User: The target is the bacterial membrane-bound lysozyme inhibitor of c-type lysozyme.

Target sequence: MKSTLLLFAIVLFMSCSTTKNTKESMDKAQNTAMETKKMIENGFLAGTISVSTAEGDCPFTIKVNGDEGSYFLDPINLDETYKIDGEKIWFTYNGLRMMNRCDKASPISIKEIQKRAE

Starting nanobody, numbered sequentially: QVQLQESGGGLVQAGGSLRLSCAASGNTVSRSPMGWYRQAPGKEREFVAGIGSSGNPNYADSVKGRFTISRDNAKNTVYLQMNSLKPEDTAVYYCAVAKPYGARDPDALFYWGQGTQVTVSS

Co-folded model of the target and the binder:
């Protein structure tokens, strides 16, 4: 009798925790999907800041995942608060009429930038 | 420290051709992009052509189809073949090499040559 009561209590707590965690995860996913839709509709690109210490590389680039693979942009005006490896961003930019500063990345000027949740 | 030596400038008639060369010496990063800028009297310095260490060229719209950039990585030398020259191509042409990242001055993006004069008469 005591072991059966303990098993029912464990199942009840696991069910409550599982249901609460599932709802919280669904609410977060819905809010992220709405942010993504708004940003894309407003013409923003999703990017990820990439930091490199390799000789000859640009130290701060934006990685963008395109339909035919990833590419890198070299933002000449990246604010210090975004110089963090792996920082996810929404951004808009202009291409620049200048020589590349490294082989892998095309030079750009950022117009708008903000942190991205996912 | 990088030293850049341009050569091949001069006076030429419209429709003519010139070939510029720029040899880089010193501690040049062999993977650095190299290229050319120009400055006409009373104008700002403007991009003309660039080439990465892999040989991928990029051109300003005003010279596309008339100018060809190339490089010899063994000699750390970049070349600019200028064909169908026009009077508006008259300028001092500057060789540029991208600095390795580590330079503290964000306004000092390139090593610059002293420039070579190109004059296209009508």
């Amino acid at each position: 009798m005591k072991s059966t009561l303990l098993l029912f209590a464990i199942v009840l707590f696991m069910s409550c925790s599982t249901t609460k965690n599932t709802k919280e995860s669904m609410d977060k996913a819905q809010n992220t999907a709405m942010e993504t839709k708004k940003m894309i509709e407003n013409g923003f690109l999703a990017g990820t800041i990439s930091v490199s210490t390799a000789e000859g590389d640009c130290p701060f680039t934006i990685k963008v995942n395109g339909d035919e693979g990833s590419y890198f942009l070299d933002p000449i005006n990246l604010d210090e608060t975004y110089k963090i490896d792996g920082e996810k961003i929404w951004f808009t930019y202009n291409g620049l009429r200048m020589m590349n500063r490294c082989d892998k990345a095309s030079p750009i000027s950022i117009k708008e930038i903000q942190k991205r949740a996912e | 420290q990088v030293q850049l030596q341009e050569s091949g400038g001069g006076l030429v008639q419209a429709g003519g051709s010139l070939r510029l060369s720029c040899a880089a010496s010193g501690n040049t990063v062999s993977r650095s992009p190299m290229g050319w800028y120009r400055q006409a009297p009373g104008k700002e310095r403007e991009f003309v052509a660039g080439i990465g260490s892999s040989g991928n060229p990029n051109y300003a719209d005003s010279v596309k189809g008339r100018f060809t950039i190339s490089r010899d990585n063994a000699k750390n030398t970049v070349y600019l073949q200028m064909n169908s020259l026009k009077p508006e191509d008259t300028a001092v042409y500057y060789c540029a090499v991208a600095k390795p990242y580590g330079a503290r001055d964000p306004d000092a993006l390139f090593y610059w040559g002293q420039g070579t004069q190109v004059t296209v008469s009508s």

Reply: Every structure and binding effect discussed here is computed rather than measured.

User: What does P33G/A98P/L109D do?

Reply: The binder's Pro33 rests against target Asn100, Arg101 and Cys102, while its Ala98 and Leu109 meet that same arginine. The predicted effect is negative, and no reliable complex emerges. Disturbing three neighbors of the arginine together may cost too much. The starting sequence remains the working design.

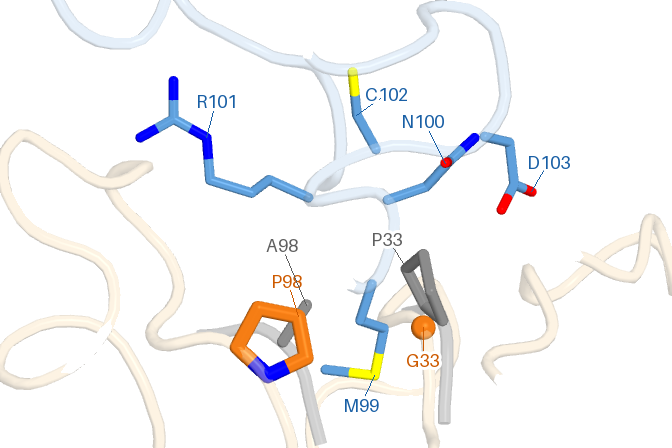
P33G and A98P near target Asn100, Arg101 and Cys102, with old side chains gray, new ones orange and target residues blue. In every panel, a dashed line is a polar contact in that particular model; the text counts only contacts that most of the models share.

User: And M34Y/A98M/Y101W?

Reply: Binder Met34 grazes target Met99, Ala98 contacts target Arg101, and Tyr101 skims target Pro59. Computed binding goes up, making this the working design. The new Trp101 covers target Cys58, Pro59 and Arg101, while positions 34 and 98 keep their partners. Binder Ser54 gains a hydrogen bond to target Asp103, though Pro33 and Tyr37 lose some packing. The broader ring plausibly helps, but three mutations share the result.

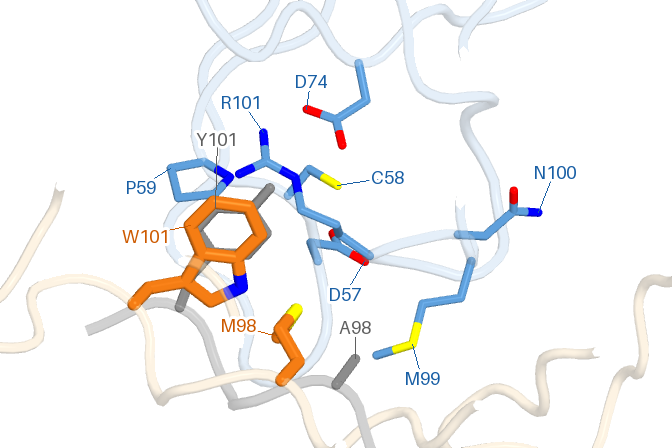
Y101W and A98M beside target Cys58, Pro59 and Arg101.

User: What about G50M, in CDR2?

Reply: Binder Gly50 lies just within reach of target Met99. This design is far inferior by the score, and its placement is uncertain. There is probably no room here for a long side chain.

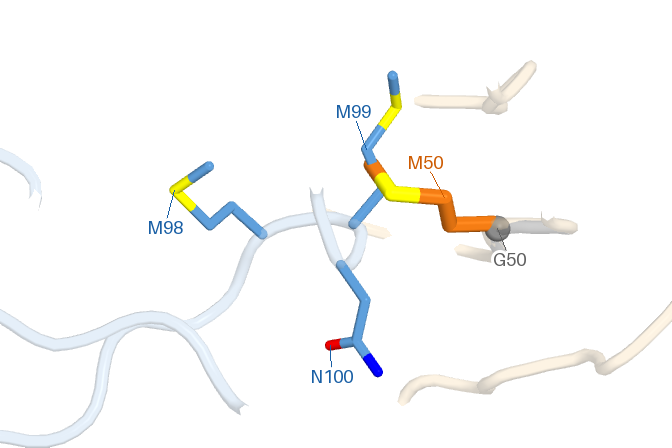
G50M near target Met98, Met99 and Asn100.

User: What if W101Y restores the tyrosine?

Reply: The binder's Trp101 spans target Cys58, Pro59 and Arg101. Computed binding goes down. Tyrosine keeps the proline and arginine but misses the cysteine. This isolates tryptophan's benefit, which likely comes from its larger flat surface, so it stays.

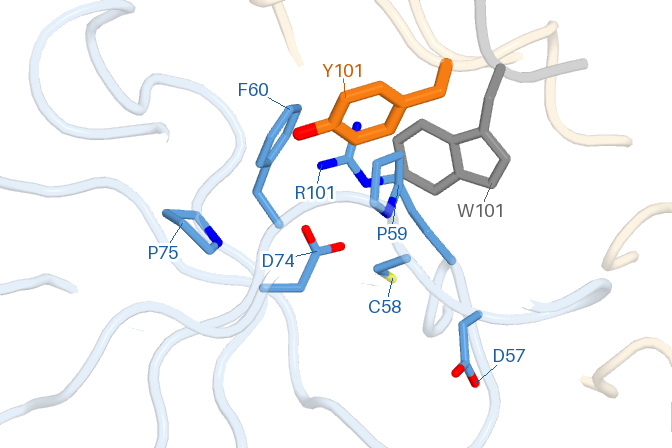
W101Y beside target Cys58, Pro59 and Arg101.

User: How does S54P/N56P/V97R fare?

Reply: Binder Ser54 hydrogen-bonds to target Asp103, Asn56 brushes that aspartate, and Val97 brushes target Met99. The predicted effect is strongly negative, with no dependable binding geometry. Prolines cannot donate hydrogen bonds and may distort CDR2, though the arginine could also be responsible.

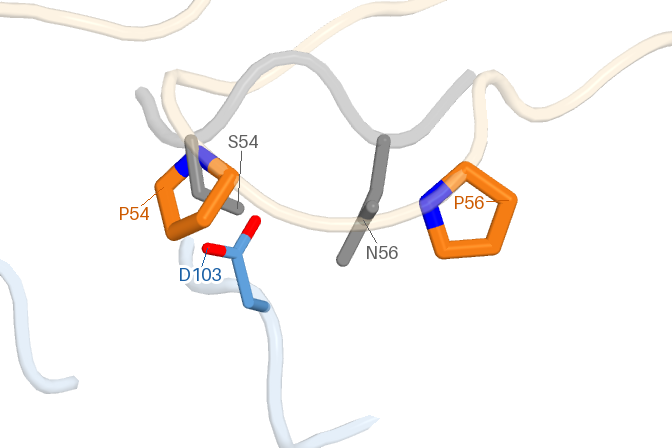
S54P and N56P near target Asp103.

User: And G35A/V97T/L109R?

Reply: The binder's Gly35 and Val97 lightly touch target Met99, and its Leu109 leans on target Met98. Computed binding drops sharply, and the complex cannot be placed with confidence. Added bulk or polarity around these greasy methionines may be the trouble.

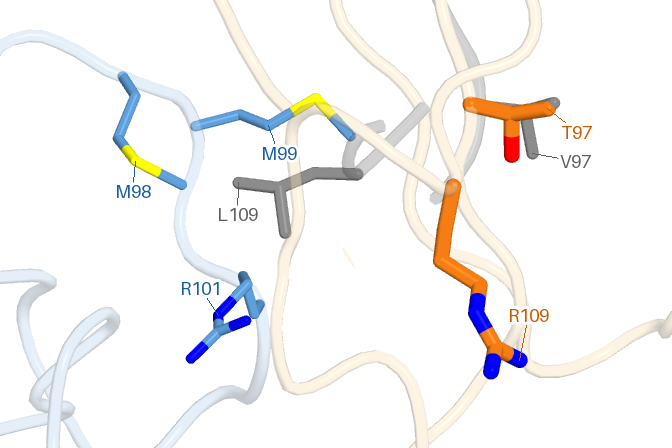
L109R and V97T near target Met98, Met99 and Arg101.

User: What happens with N58S/M98L/W101T?

Reply: Binder Asn58 skims target Met98 through Asn100. The binder's own Met98 meets target Arg101, and its Trp101 covers target Cys58, Pro59 and Arg101. The design is much inferior by the score. Leu98 still reaches the arginine, but Ser58 and Thr101 make no lasting contact. Losing the ring probably accounts for part of the drop.

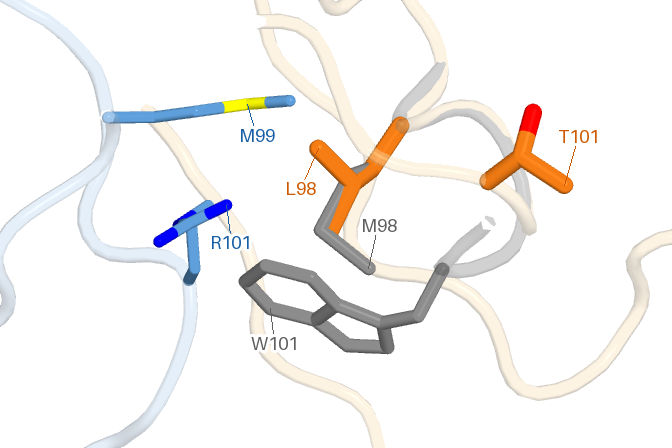
W101T and M98L with target Met99 and Arg101.

User: What does N56R do alone?

Reply: Binder Asn56 sits at the fringe of target Asp103. The predicted effect is neutral, so the working design stands. Arginine also only grazes the aspartate, forming no salt bridge despite the opposite charges.

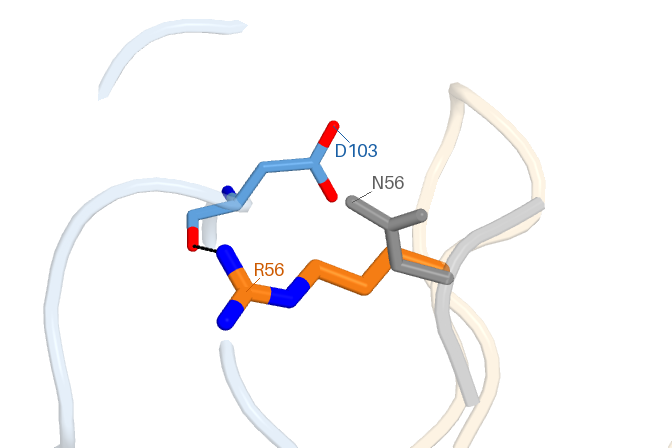
N56R near target Asp103.

User: And L109Y?

Reply: Binder Leu109 rests on target Met98. Computed binding holds about level, and leucine stays. Tyrosine contacts target Arg101 instead, while binder Tyr37 regains packing with target Met99 and Ser53 hydrogen-bonds to target Asp103. The exchange apparently evens out.

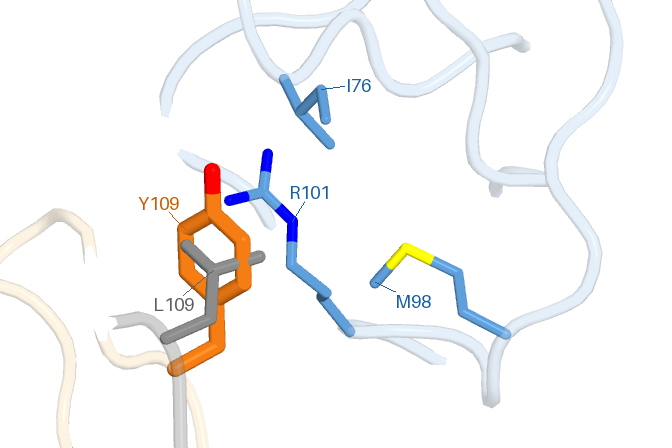
L109Y among target Ile76, Met98 and Arg101.

User: How about W101E?

Reply: The binder's Trp101 lies across target Cys58, Pro59 and Arg101. The predicted effect is negative. Glutamate finds no stable partner, even in the arginine, suggesting that this patch rewards broad packing over complementary charge.

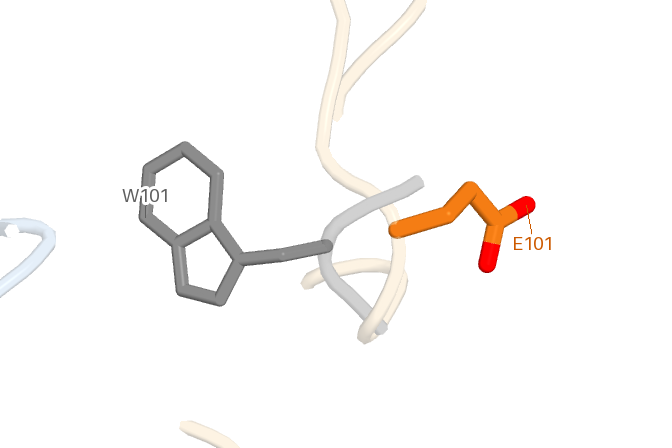
W101E, with no target residue close enough to be drawn.

User: What comes of D105R/P106V/A108D, in CDR3?

Reply: None of these binder residues touches the target consistently. The result is superior by the score and becomes the working design. Val106 now nestles against target Ile76 and Leu96, Arg105 brushes the same isoleucine, and Asp108 stays clear. The added hydrophobic contact is a likely contributor, although valine is not tested alone.

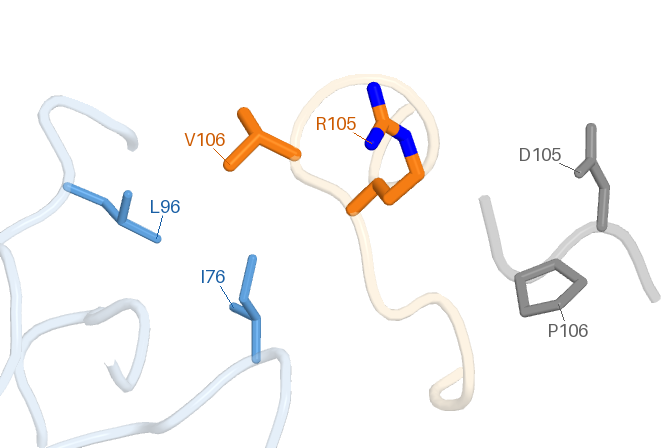
P106V and D105R near target Ile76 and Leu96.

User: And G35I/N58F/A103L?

Reply: All three binder residues make glancing contacts: Gly35 with target Met99, Asn58 with target Met98 through Asn100, and Ala103 with target Ile76. Computed binding goes down steeply, leaving no trustworthy arrangement. Each replacement is bulkier, so crowding is plausible.

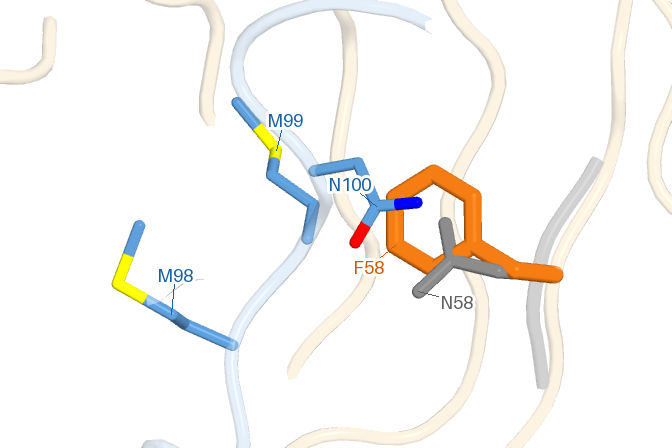
N58F beside target Met98, Met99 and Asn100.

User: What about N56R/N58S/A103L?

Reply: Binder Asn56 now lies against target Asp103, while Asn58 skims target Met98 through Asn100 and Ala103 skims target Ile76. The predicted effect is heavily negative. None of the replacements holds a contact. Binder Arg104 loses its hydrogen bond to the target's Leu78 backbone, and Pro33 leaves target Arg101. These losses seem to outweigh new bonds from binder Ser53 and Ser54 to target Asp103.

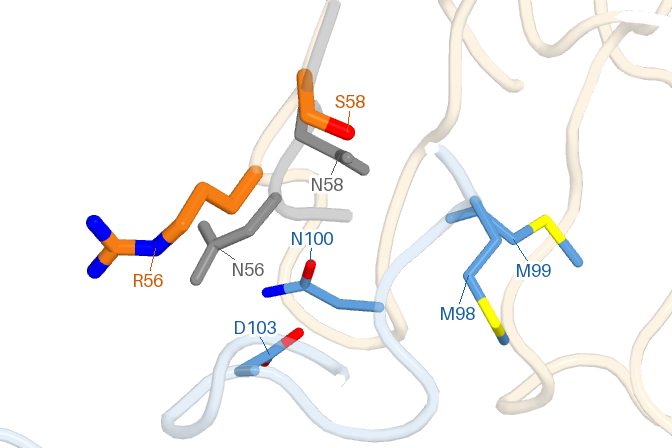
N58S and N56R near target Met98, Met99, Asn100 and Asp103.

User: How does P33L/G35K/L109F compare?

Reply: The binder's Pro33 contacts target Arg101, Gly35 grazes target Met99, and Leu109 meets target Met98. By the score it is far inferior, with no credible docking. Since tyrosine is tolerated at 109, suspicion falls more on positions 33 and 35.

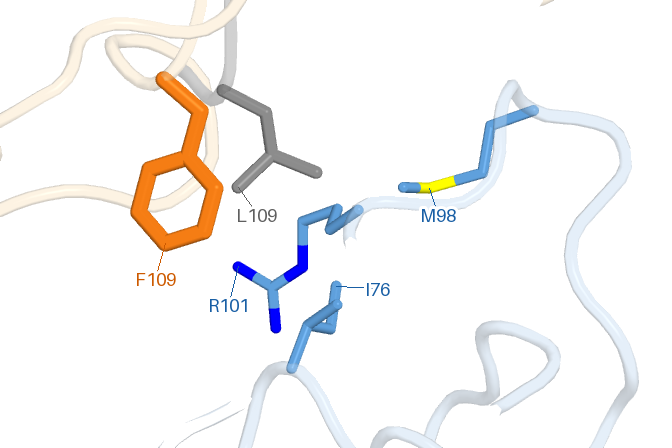
L109F among target Ile76, Met98 and Arg101.

User: And V29I/N56S/W101Y?

Reply: Binder Val29 has no regular partner, Asn56 contacts target Asp103, and Trp101 covers target Cys58, Pro59 and Arg101. Computed binding falls a long way. Ile29 stays unengaged, Ser56 only skims the aspartate, and binder Arg31 loses a salt bridge to target Glu55. Tyr101 keeps all three partners and even hydrogen-bonds to the arginine's backbone, so the contacts explain the size of the drop only partly.

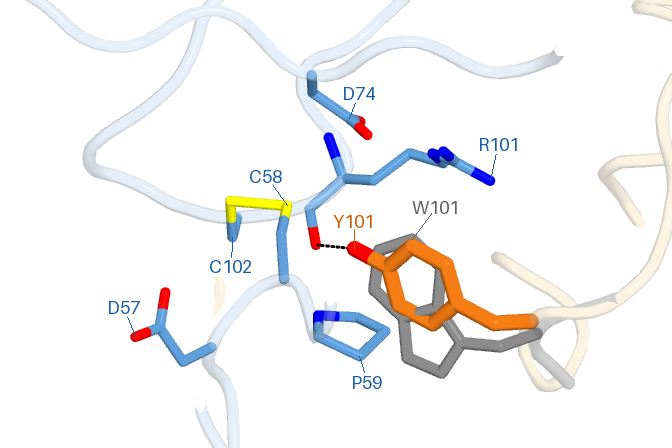
W101Y beside target Cys58, Pro59 and Arg101.

User: What does N56R do in the current working design?

Reply: Here binder Asn56 sits directly against target Asp103. Computed binding is essentially unchanged, and asparagine stays. Arginine keeps the contact, again without a salt bridge, so its charge seems to add little.

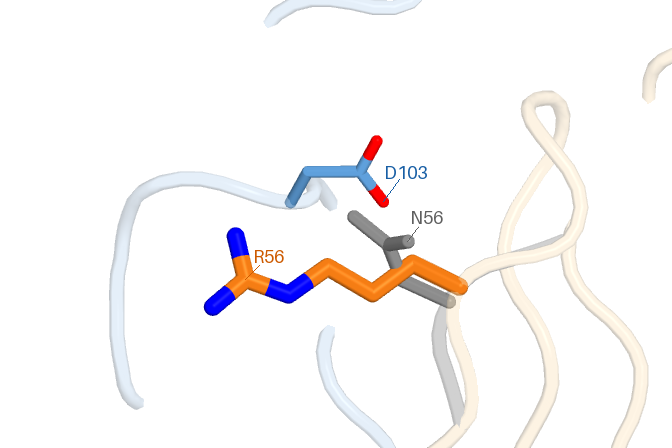
N56R next to target Asp103.

User: What about G50V/A103R/R105L?

Reply: Binder Gly50 brushes target Met99, while Ala103 and Arg105 brush target Ile76. The predicted effect is markedly negative, and the binder's position is unresolved. Valine may crowd position 50, as methionine seems to, but the CDR3 mutations could contribute.

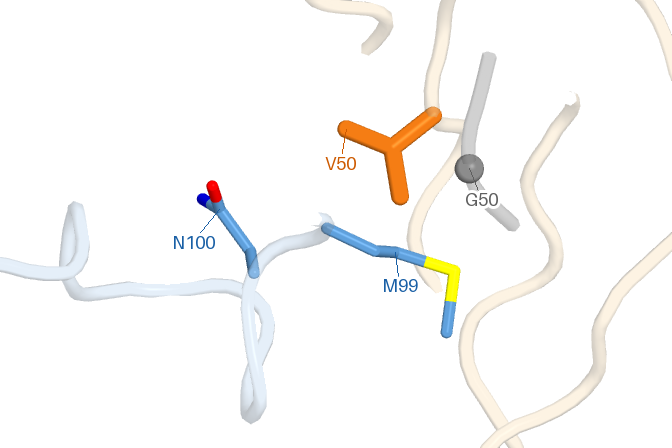
G50V beside target Met99 and Asn100.

User: And P33M/G35M/R104L?

Reply: Binder Pro33 meets target Arg101, and Gly35 borders target Met99. Binder Arg104 lies along target Asn77, hydrogen-bonding to its backbone and that of target Leu78. This design is greatly inferior by the score and yields no convincing complex. Leucine's side chain cannot make those bonds, and the methionines may crowd the interface.

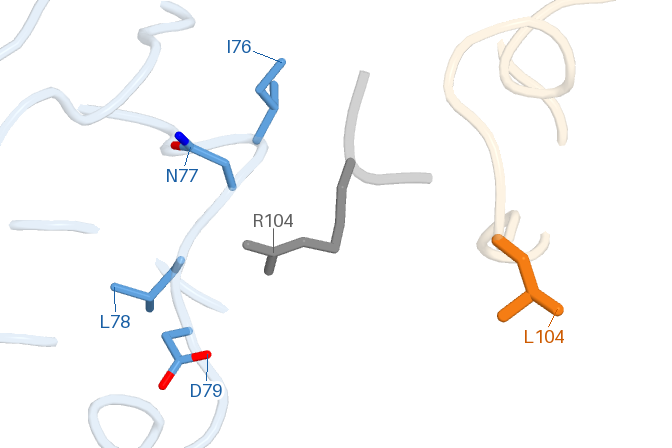
R104L near target Ile76, Asn77, Leu78 and Asp79.

User: What does G52T do?

Reply: Binder Gly52 only just reaches target Asp103. Computed binding goes up, and this becomes the working design. Threonine fits against target Asn100, Cys102 and Asp103, hydrogen-bonding to the aspartate. Binder Asn58 also gains packing with target Met99 and bonds to the backbone of target Met98 and Asn100. The small polar side chain probably fills a gap and settles CDR2.

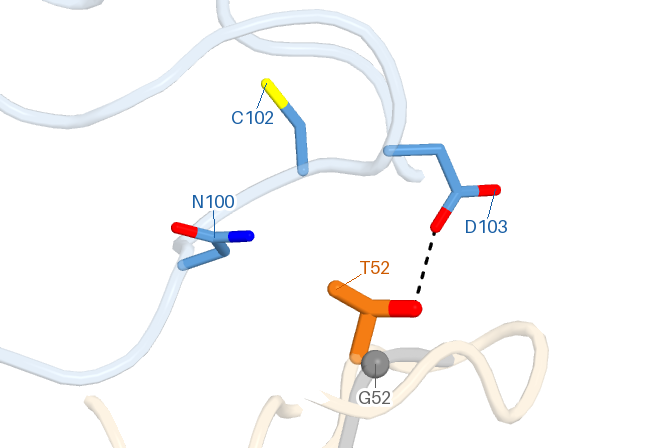
G52T against target Asn100, Cys102 and Asp103.

User: Which design is best overall?

Reply: The one carrying M34Y/G52T/A98M/Y101W/D105R/P106V/A108D. It is far superior to the start by the score, and its interface is predicted with confidence.

Its sequence: QVQLQESGGGLVQAGGSLRLSCAASGNTVSRSPYGWYRQAPGKEREFVAGITSSGNPNYADSVKGRFTISRDNAKNTVYLQMNSLKPEDTAVYYCAVMKPWGARRVDDLFYWGQGTQVTVSS

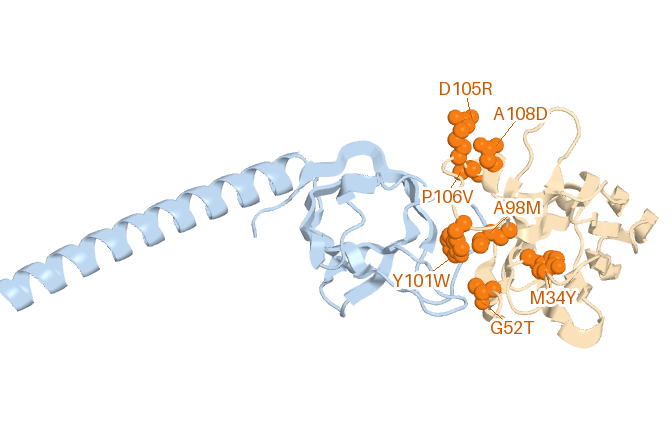
The final complex, with the target pale blue, the binder pale orange and side chains that differ from the start as orange spheres.

User: What does this target want from a binder?

Reply: The predictions favor a close fit along the target's Arg97 to Asp103 stretch. Binder Phe47, Leu109 and Phe110 supply hydrophobic surfaces for the two methionines there, while Tyr37 and Asn58 hydrogen-bond to the backbone. Target Arg101 is flanked by binder Pro33, Met98 and Trp101, whose large ring also covers target Cys58 and Pro59. Target Asp103 suits small hydrogen-bond donors: binder Thr52, Ser54 and Asn56.

The modelled interface extends through binder Val106, a compact hydrophobic partner for target Ile76 and Leu96, and binder Arg104, which bonds to the backbone of target Asn77 and Leu78.

On the binder, the predictions argue against bulk at Gly50 and against trading Trp101 for a smaller or acidic residue, and they show no gain from arginine at 56. Replacing Pro33 or Gly35, shortening Asn58 or putting prolines in CDR2 also looks risky, though that evidence comes only from combined mutations.